Substitutions in a nanobody designed against a DUF4265 protein

The target was the DUF4265 domain-containing protein from Dyadobacter psychrotolerans.

Target sequence: MNMKDYNVKILFQFHSDIFDEEMVETLWATIVDKSKGLYKLDNIPFYAPLVASDDVVFAEFDQQQQMLTYRKTVEFSGNSTIQVVLMDKSTDINSIRNKFEDLGCVSEKVNDGYFSMEIPALIDYKLIKQNLDELEQNEIIGYAEPCLADQHRTI

Starting nanobody, numbered sequentially along the chain: QVQLQESGGGLVQAGGSLRLSCAASAAISSFFAVGWYRQAPGKERAAAAAAYAGGEIFAADSVKGRFTISRDNAKNTVYLQMNSLKPEDTAVYYCAAIRLGSRTTIYWGQGTQVTVSS

Co-folded model of the target and the binder:
């Protein structure tokens, strides 16, 4: 059985402090235990805060949204999520993504100006953050850490 | 330092249209989000519409279908097209630009008055 036969979409509904508005985002997930409503995230979030790829979440069908909807995180994967905006128009965003792939990260590109990045649990975030900070100081990128795993916070 | 300058406000009859412009001193593509807030008399400032770096567009329920946000990266300008205006749309409209960092930074314009007469 291939993994796509078990993939579902989960709707994330969350508050944006910036605009004081509710946002939605859908993420792919694999079924962990359907009878208990447990799913493992199979995407890197672009906007949803405090969640990361491979987290196990509880979700249930929401009558208003007419979708399987996130309720809470049950198990943290140890992965972290970073949001990256390209500030320097002369830089190819894929060159930035490749730099972090060489360091062991994974990313999903939204467009030529924005991507989200997974920092796997076993990767030393110090080196990743040092590279992010250098790029930010040189005004090549802006970045945020909407989800930092505990082991990544000790830097 | 980022500077934002609004223009295009004014007096308009209910049912009419206005287009607000916001000129930025930095590239619009360098922001996580750009948008428009408004503050009606006696009320708190509230978001009306926003455009995110990922391409997502957001509009408050009260303006959905009537207000359209857009941007022209070449001119470093953000627009708010306001159609089917109602008296309750009367407010000072502020351009905002959001930069990612260790703290989210919001840059504000000075505001432009929109007045919709019945």
């Amino acid at each position: 059985m291939n993994m796509k036969d078990y993939n579902v979409k989960i709707l994330f509904q969350f508050h944006s402090d910036i605009f004081d508005e509710e946002m939605v985002e859908t993420l792919w997930a694999t079924i962990v235990d359907k009878s208990k409503g447990l799913y493992k995230l199979d995407n890197i979030p672009f906007y949803a805060p405090l969640v990361a790829s491979d987290d196990v979440v509880f979700a249930e069908f929401d009558q208003q949204q007419q979708m399987l909807t996130y309720r809470k995180t049950v198990e943290f994967s140890g992965n972290s999520t970073i949001q990256v905006v390209l500030m320097d128009k002369s830089t190819d965003i894929n060159s930035i993504r490749n730099k972090f792939e060489d360091l062991g990260c994974v990313s999903e590109k939204v467009n030529d100006g924005y991507f989200s990045m997974e920092i796997p649990a076993l990767i030393d975030y110090k080196l990743i953050k040092q590279n992010l900070d250098e790029l930010e100081q040189n005004e090549i990128i802006g970045y945020a850490e909407p989800c930092l795993a505990d082991q990544h916070r000790t830097i | 330092q980022v500077q934002l300058q609004e223009s295009g406000g004014g007096l308009v009859q209910a049912g009419g249209s206005l287009r607000l412009s916001c000129a930025a001193s930095a590239a619009i593509s360098s922001f996580f989000a750009v948008g428009w807030y408004r503050q009606a008399p006696g009320k708190e400032r509230a978001a009306a519409a926003a455009a995110y770096a990922g391409g997502e567009i957001f509009a408050a329920d009260s303006v959905k279908g009537r207000f359209t946000i857009s941007r022209d990266n070449a001119k470093n300008t953000v627009y708010l097209q306001m159609n089917s205006l109602k008296p309750e749309d009367t407010a000072v409209y502020y351009c905002a630009a959001i930069r990612l960092g260790s703290r989210t930074t919001i840059y504000w314009g000075q505001g432009t008055q929109v007045t919709v007469s019945s």

Every structure and binding effect described here was predicted by computation, not measured.

Trial 1. The binder's leucine 100, in CDR3, was changed to valine. The leucine had rested against the target's strand residues Gln83, Val85, Gly142, Tyr143 and Ala144. The variant was far inferior by the score and gave no reliable model of the complex. Valine is shorter and branches close to the backbone, so it probably could not reach across this patch.

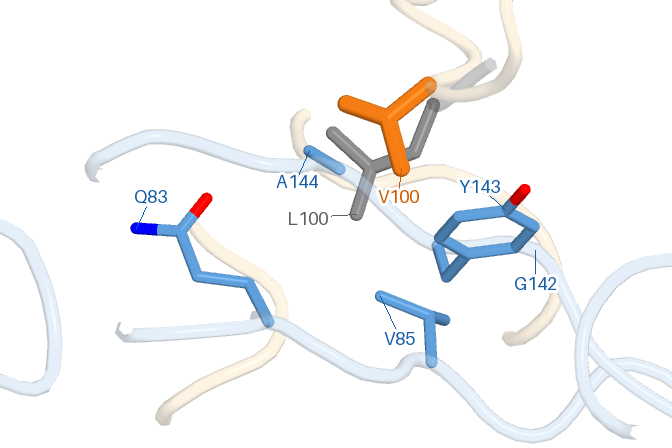
Leucine 100 to valine beside the target's Gln83, Val85 and Tyr143, with the old side chain gray, the new one orange and target residues blue. Throughout, dashed lines are the polar contacts of just the one model drawn; some don't hold up in repeat predictions, and the text doesn't count them.

Trial 2. Phenylalanine 32 in CDR1, which touched the target's Ile18, Tyr47, Val85 and Tyr114, became serine. Binding was predicted to be much weaker, and the binder's placement became uncertain. A small polar side chain presumably left bare the hydrophobic surface that the ring had covered.

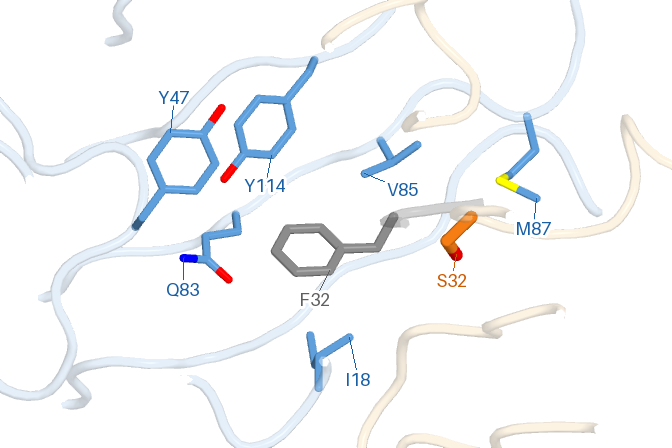
Phenylalanine 32 to serine among the target's Ile18, Tyr47, Val85 and Tyr114.

Trial 3. Three substitutions came together: serine 30 to lysine in CDR1, and leucine 100 to histidine and isoleucine 106 to leucine in CDR3. Ser30 had contacted the target's Met87, Leu100 had covered the strand patch, and Ile106 had only grazed Ile18. The set was predicted to be severely damaging, and no dependable complex emerged. A rigid, polar histidine may have suited the patch poorly, but its effect was not isolated.

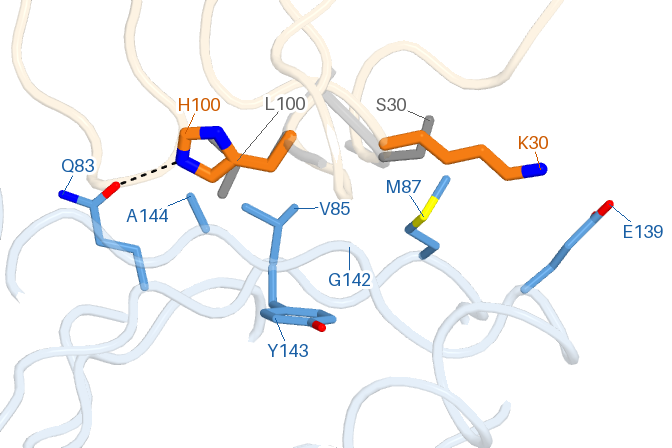
Leucine 100 to histidine and serine 30 to lysine near the target's Val85, Met87 and Tyr143.

Trial 4. Serine 30 to alanine was combined with two CDR2 substitutions, alanine 50 to valine and phenylalanine 58 to tyrosine. The old residues had touched the target's Met87, Phe19 and Glu21, respectively. By the score, this variant was greatly inferior to the parent sequence. With no trustworthy binding arrangement to inspect, the cost of three such modest changes went unexplained.

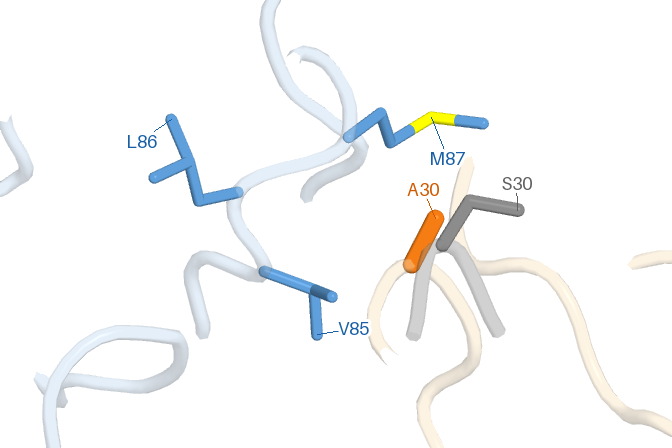
Serine 30 to alanine next to the target's Val85, Leu86 and Met87.

Trial 5. Threonine 104 in CDR3, which had no persistent contact with the target, was changed to valine. The substitution was predicted to be tolerated, without real gain, and was not kept. Valine made no lasting contact either, probably because it is about the same size. Elsewhere, the binder's Tyr52 gained a hydrogen bond to the target's Ser16, while Glu56 lost one to Tyr47.

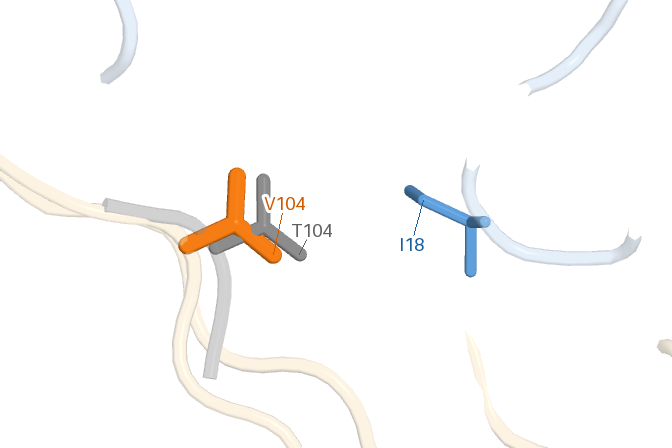
Threonine 104 to valine with the target's Ile18.

Trial 6. Glutamate 56 to leucine in CDR2 was paired with leucine 100 to methionine. Glu56 had lain against the target's Tyr47 and hydrogen bonded to it, while Leu100 occupied the strand patch. The pair was predicted to bind more tightly and became the parent sequence. Leu56 touched the target's Met23 as well as Tyr47, and Met100 kept the contacts leucine had made. The binder's Ala53 switched its backbone hydrogen bond from Asn111 to Tyr47, and Gly101 lost its backbone bond to Tyr143. Leucine plausibly suited the nonpolar surface near position 56, and methionine had the reach that valine lacked, though neither could be credited alone.

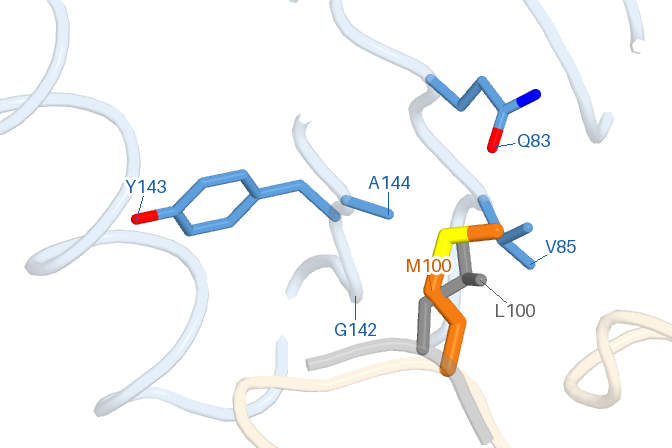
Leucine 100 to methionine against the target's Gln83, Val85, Gly142, Tyr143 and Ala144.

Trial 7. Tyrosine 52 in CDR2 became phenylalanine, and glycine 101 in CDR3 became proline. Tyr52 had hydrogen bonded to the target's Ser16 and Glu21 and contacted Phe19, Met23 and Tyr47; Gly101 had brushed Glu136 and Tyr143. Much weaker binding was predicted, with no convincing docked structure. Proline may have distorted the loop beside Met100, or the ring at 52 may have fitted poorly without its hydroxyl.

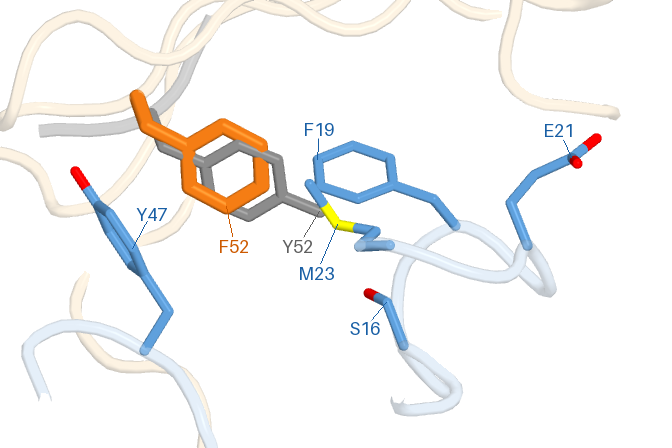
Tyrosine 52 to phenylalanine near the target's Ser16, Phe19, Glu21, Met23 and Tyr47.

Trial 8. Alanine 50 to isoleucine accompanied tyrosine 52 to methionine. Both old residues had touched the target's Phe19, with Tyr52 also reaching Ser16, Glu21, Met23 and Tyr47. The variant was about level by the score, so the parent sequence stayed. Ile50 still met Phe19, and Met52 kept the nonpolar contacts without the hydrogen bonds, suggesting that those bonds were dispensable. Nearby contacts shifted, and framework Tyr37 lost its hydrogen bond to the backbone of the target's Ile18.

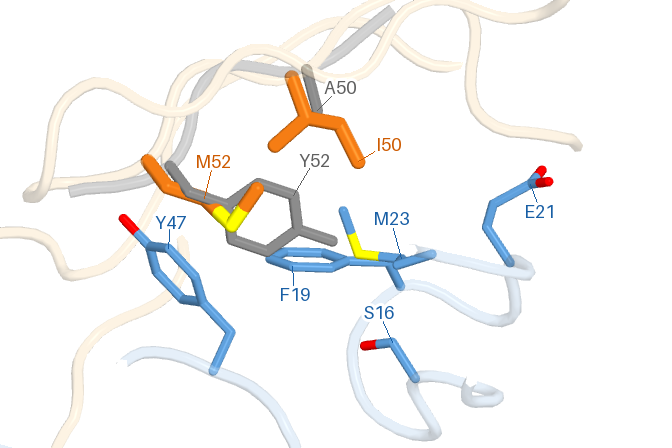
Tyrosine 52 to methionine and alanine 50 to isoleucine around the target's Phe19, Met23 and Tyr47.

Trial 9. Tyrosine 52, with the same hydrogen bonds and nonpolar contacts, was changed on its own to leucine. This was predicted to be advantageous and was carried forward. Leu52 touched only the target's Phe19 and Tyr47. The binder's Thr104 now reached Ile18, while Ala33 and Tyr37 lost contact with Phe19. The contact changes did not readily explain the gain, but a compact aliphatic side chain may have fitted between the two target rings more comfortably than a third ring.

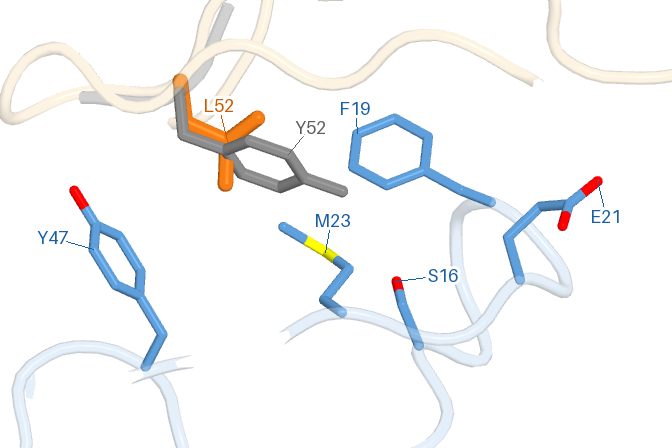
Tyrosine 52 to leucine with the target's Ser16, Phe19, Glu21, Met23 and Tyr47.

Trial 10. The substitutions were alanine 53 to arginine and leucine 56 to alanine in CDR2, and isoleucine 98 to leucine in CDR3. Ala53 had touched the target's Tyr114 and bonded through its backbone to Tyr47, Leu56 had covered Met23 and Tyr47, and Ile98 had contacted Ile18 and Phe19. Together they were predicted to be very damaging, and the complex could not be modelled reliably. Crowding by arginine and lost packing at 56 were both plausible causes.

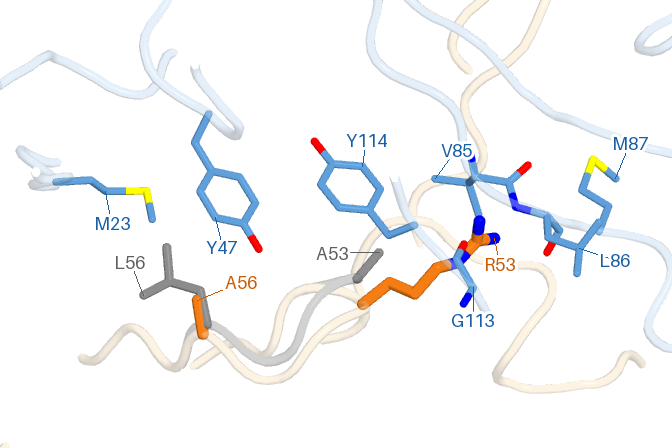
Alanine 53 to arginine and leucine 56 to alanine, overlaid on the parent's pose near the target's Met23, Tyr47 and Tyr114.

Trial 11. Phenylalanine 31 to tryptophan in CDR1 came with leucine 52 to phenylalanine. Phe31 had skimmed the target's Val85, and Leu52 had lain against Phe19 and Tyr47. The result was far inferior by the score. Trp31 only grazed Val85 and Met87, while Phe52 added Met23. Several other contacts appeared, although the binder's Phe58 lost Phe19. The contacts did not account for so large a drop; phenylalanine at 52 had now featured in two poor variants, but never alone.

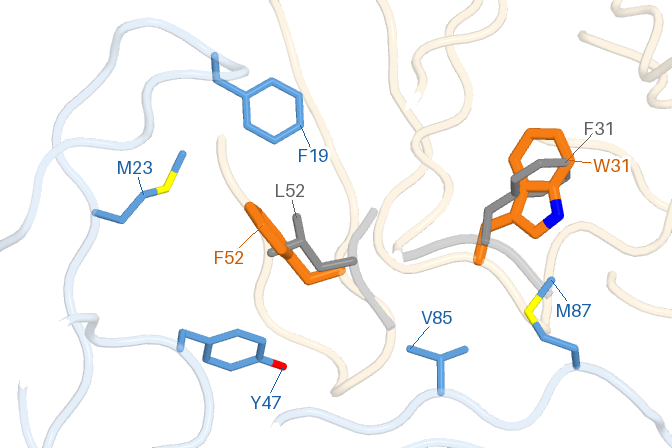
Leucine 52 to phenylalanine and phenylalanine 31 to tryptophan near the target's Phe19, Tyr47, Val85 and Met87.

Trial 12. Serine 30 to tyrosine, phenylalanine 32 to tyrosine and threonine 104 to tryptophan were made together. Ser30 had touched the target's Met87, Phe32 had contacted Ile18, Tyr47, Val85 and Tyr114, and Thr104 had met Ile18. Tighter binding was predicted, and all three entered the parent sequence. Tyr30 extended along the target's loop of Met87, Asp88 and Lys89, hydrogen bonding to the Lys89 backbone. Tyr32 kept the old contacts except Val85, Trp104 spanned Ile18 and Ala144, and the binder's Ser102 gained a hydrogen bond to the target's helical Glu136. The larger side chains probably widened the interface, though their separate contributions were unknown.

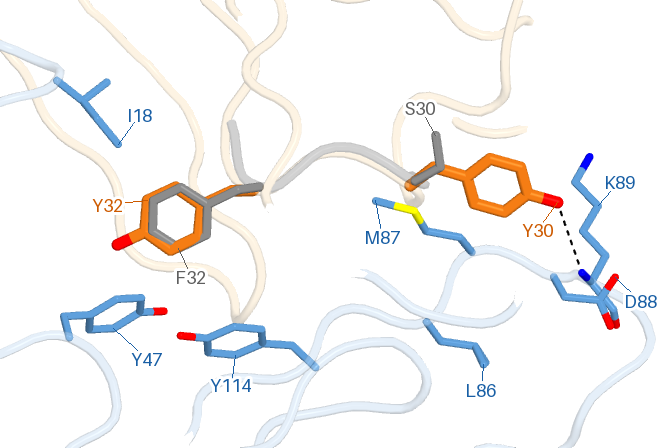
Phenylalanine 32 to tyrosine and serine 30 to tyrosine beside the target's Tyr47, Met87, Asp88, Lys89 and Tyr114.

Trial 13. Glycine 54 in CDR2, in light contact with the target's Tyr47, Val110, Asn111 and Tyr114, became phenylalanine. This variant was predicted to bind far more weakly. The new ring pressed against Tyr47 and Val110, but the binder's Tyr32 lost Tyr114. The bulk may have disturbed neighboring packing, or the loop may have needed a backbone shape that glycine adopts most easily.

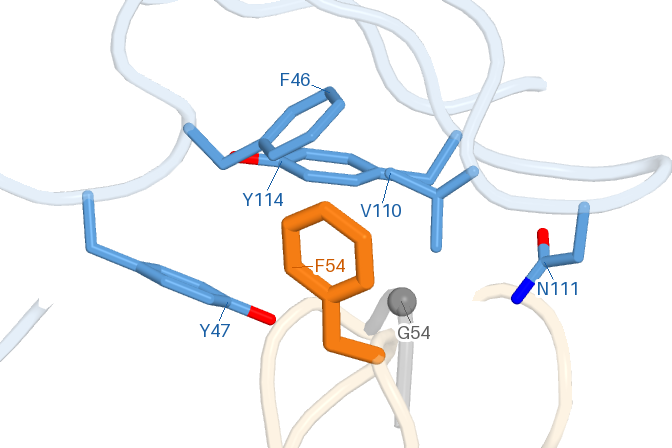
Glycine 54 to phenylalanine near the target's Tyr47, Val110, Asn111 and Tyr114.

Trial 14. Phenylalanine 58 to tyrosine was joined by isoleucine 98 to tryptophan and glycine 101 to methionine. Phe58 had contacted the target's Phe19 and Glu21, Ile98 had touched Ile18, and Gly101 had lain at the edge of Glu136 and Tyr143. The combination was inferior by the score and was dropped. Tyr58 and Trp98 kept the same partners, while Met101 rested on Met87 and Glu136. The contacts showed no clear cause, though losing glycine may have restricted CDR3.

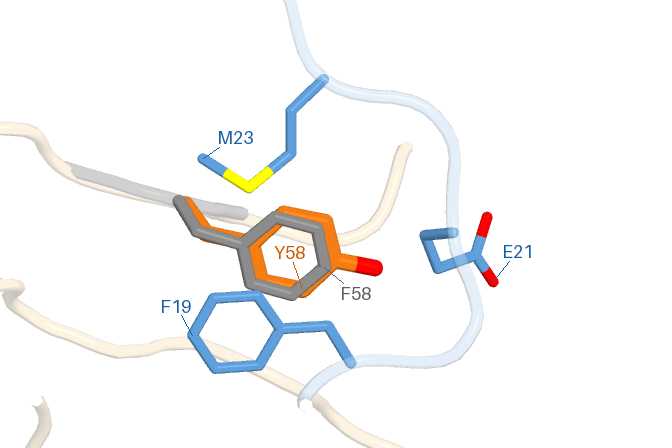
Phenylalanine 58 to tyrosine with the target's Phe19, Glu21 and Met23.

Trial 15. Arginine 99 in CDR3, which leaned on the target's Met87, was changed to leucine. Predicted binding was essentially unchanged, and the parent sequence was retained. Leucine made the same contact, suggesting that arginine's nonpolar stem mattered more than its charge.

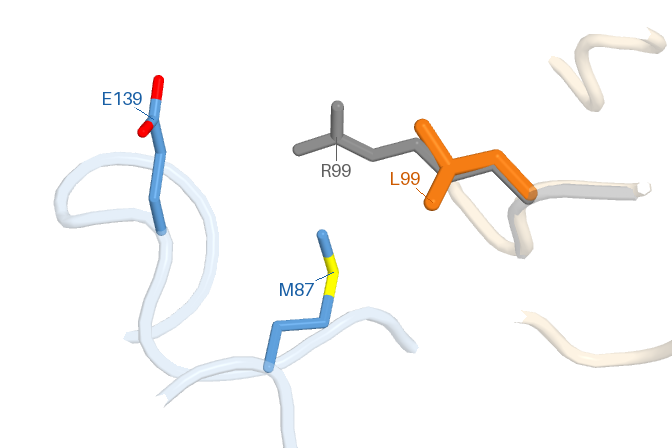
Arginine 99 to leucine near the target's Met87 and Glu139.

The best design came from trial 12 and carried Tyr30, Tyr32, Leu52, Leu56, Met100 and Trp104. It was far superior to the starting nanobody by the score, with a confidently predicted interface.

Final sequence: QVQLQESGGGLVQAGGSLRLSCAASAAISYFYAVGWYRQAPGKERAAAAAALAGGLIFAADSVKGRFTISRDNAKNTVYLQMNSLKPEDTAVYYCAAIRMGSRWTIYWGQGTQVTVSS

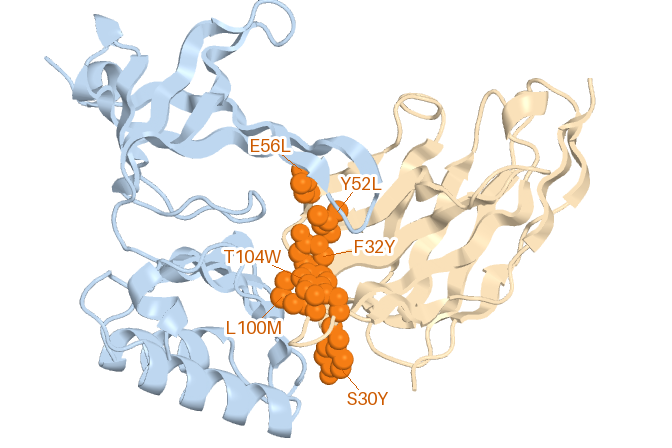
The whole final complex, with the target pale blue, the binder pale orange and side chains that differ from the start as orange spheres.

The predictions favored a largely hydrophobic interface. The clearest preferences were for leucine or methionine at binder position 100, on the target's strands around Val85 and Tyr143, and an aromatic ring at 32, against Ile18, Tyr47 and Tyr114. Leucine at 52 suited the target's Phe19 and Tyr47, with the binder's Ala33, Ala47, Ala50 and Phe58 also gathered around Phe19. Leu56 on Met23 and Tyr47, Tyr30 along the Met87 loop, and Trp104 across Ile18 and Ala144 were favored as parts of combinations. Position 99 accepted arginine or leucine.

The predictions argued most directly against valine at 100, serine at 32 and phenylalanine in place of Gly54. Phenylalanine at 52, tyrosine at 58, and replacements of Ala53, Ile98 or Gly101 appeared only in unfavorable combinations, which made them weaker warnings. Extra contacts alone did not ensure tighter predicted binding.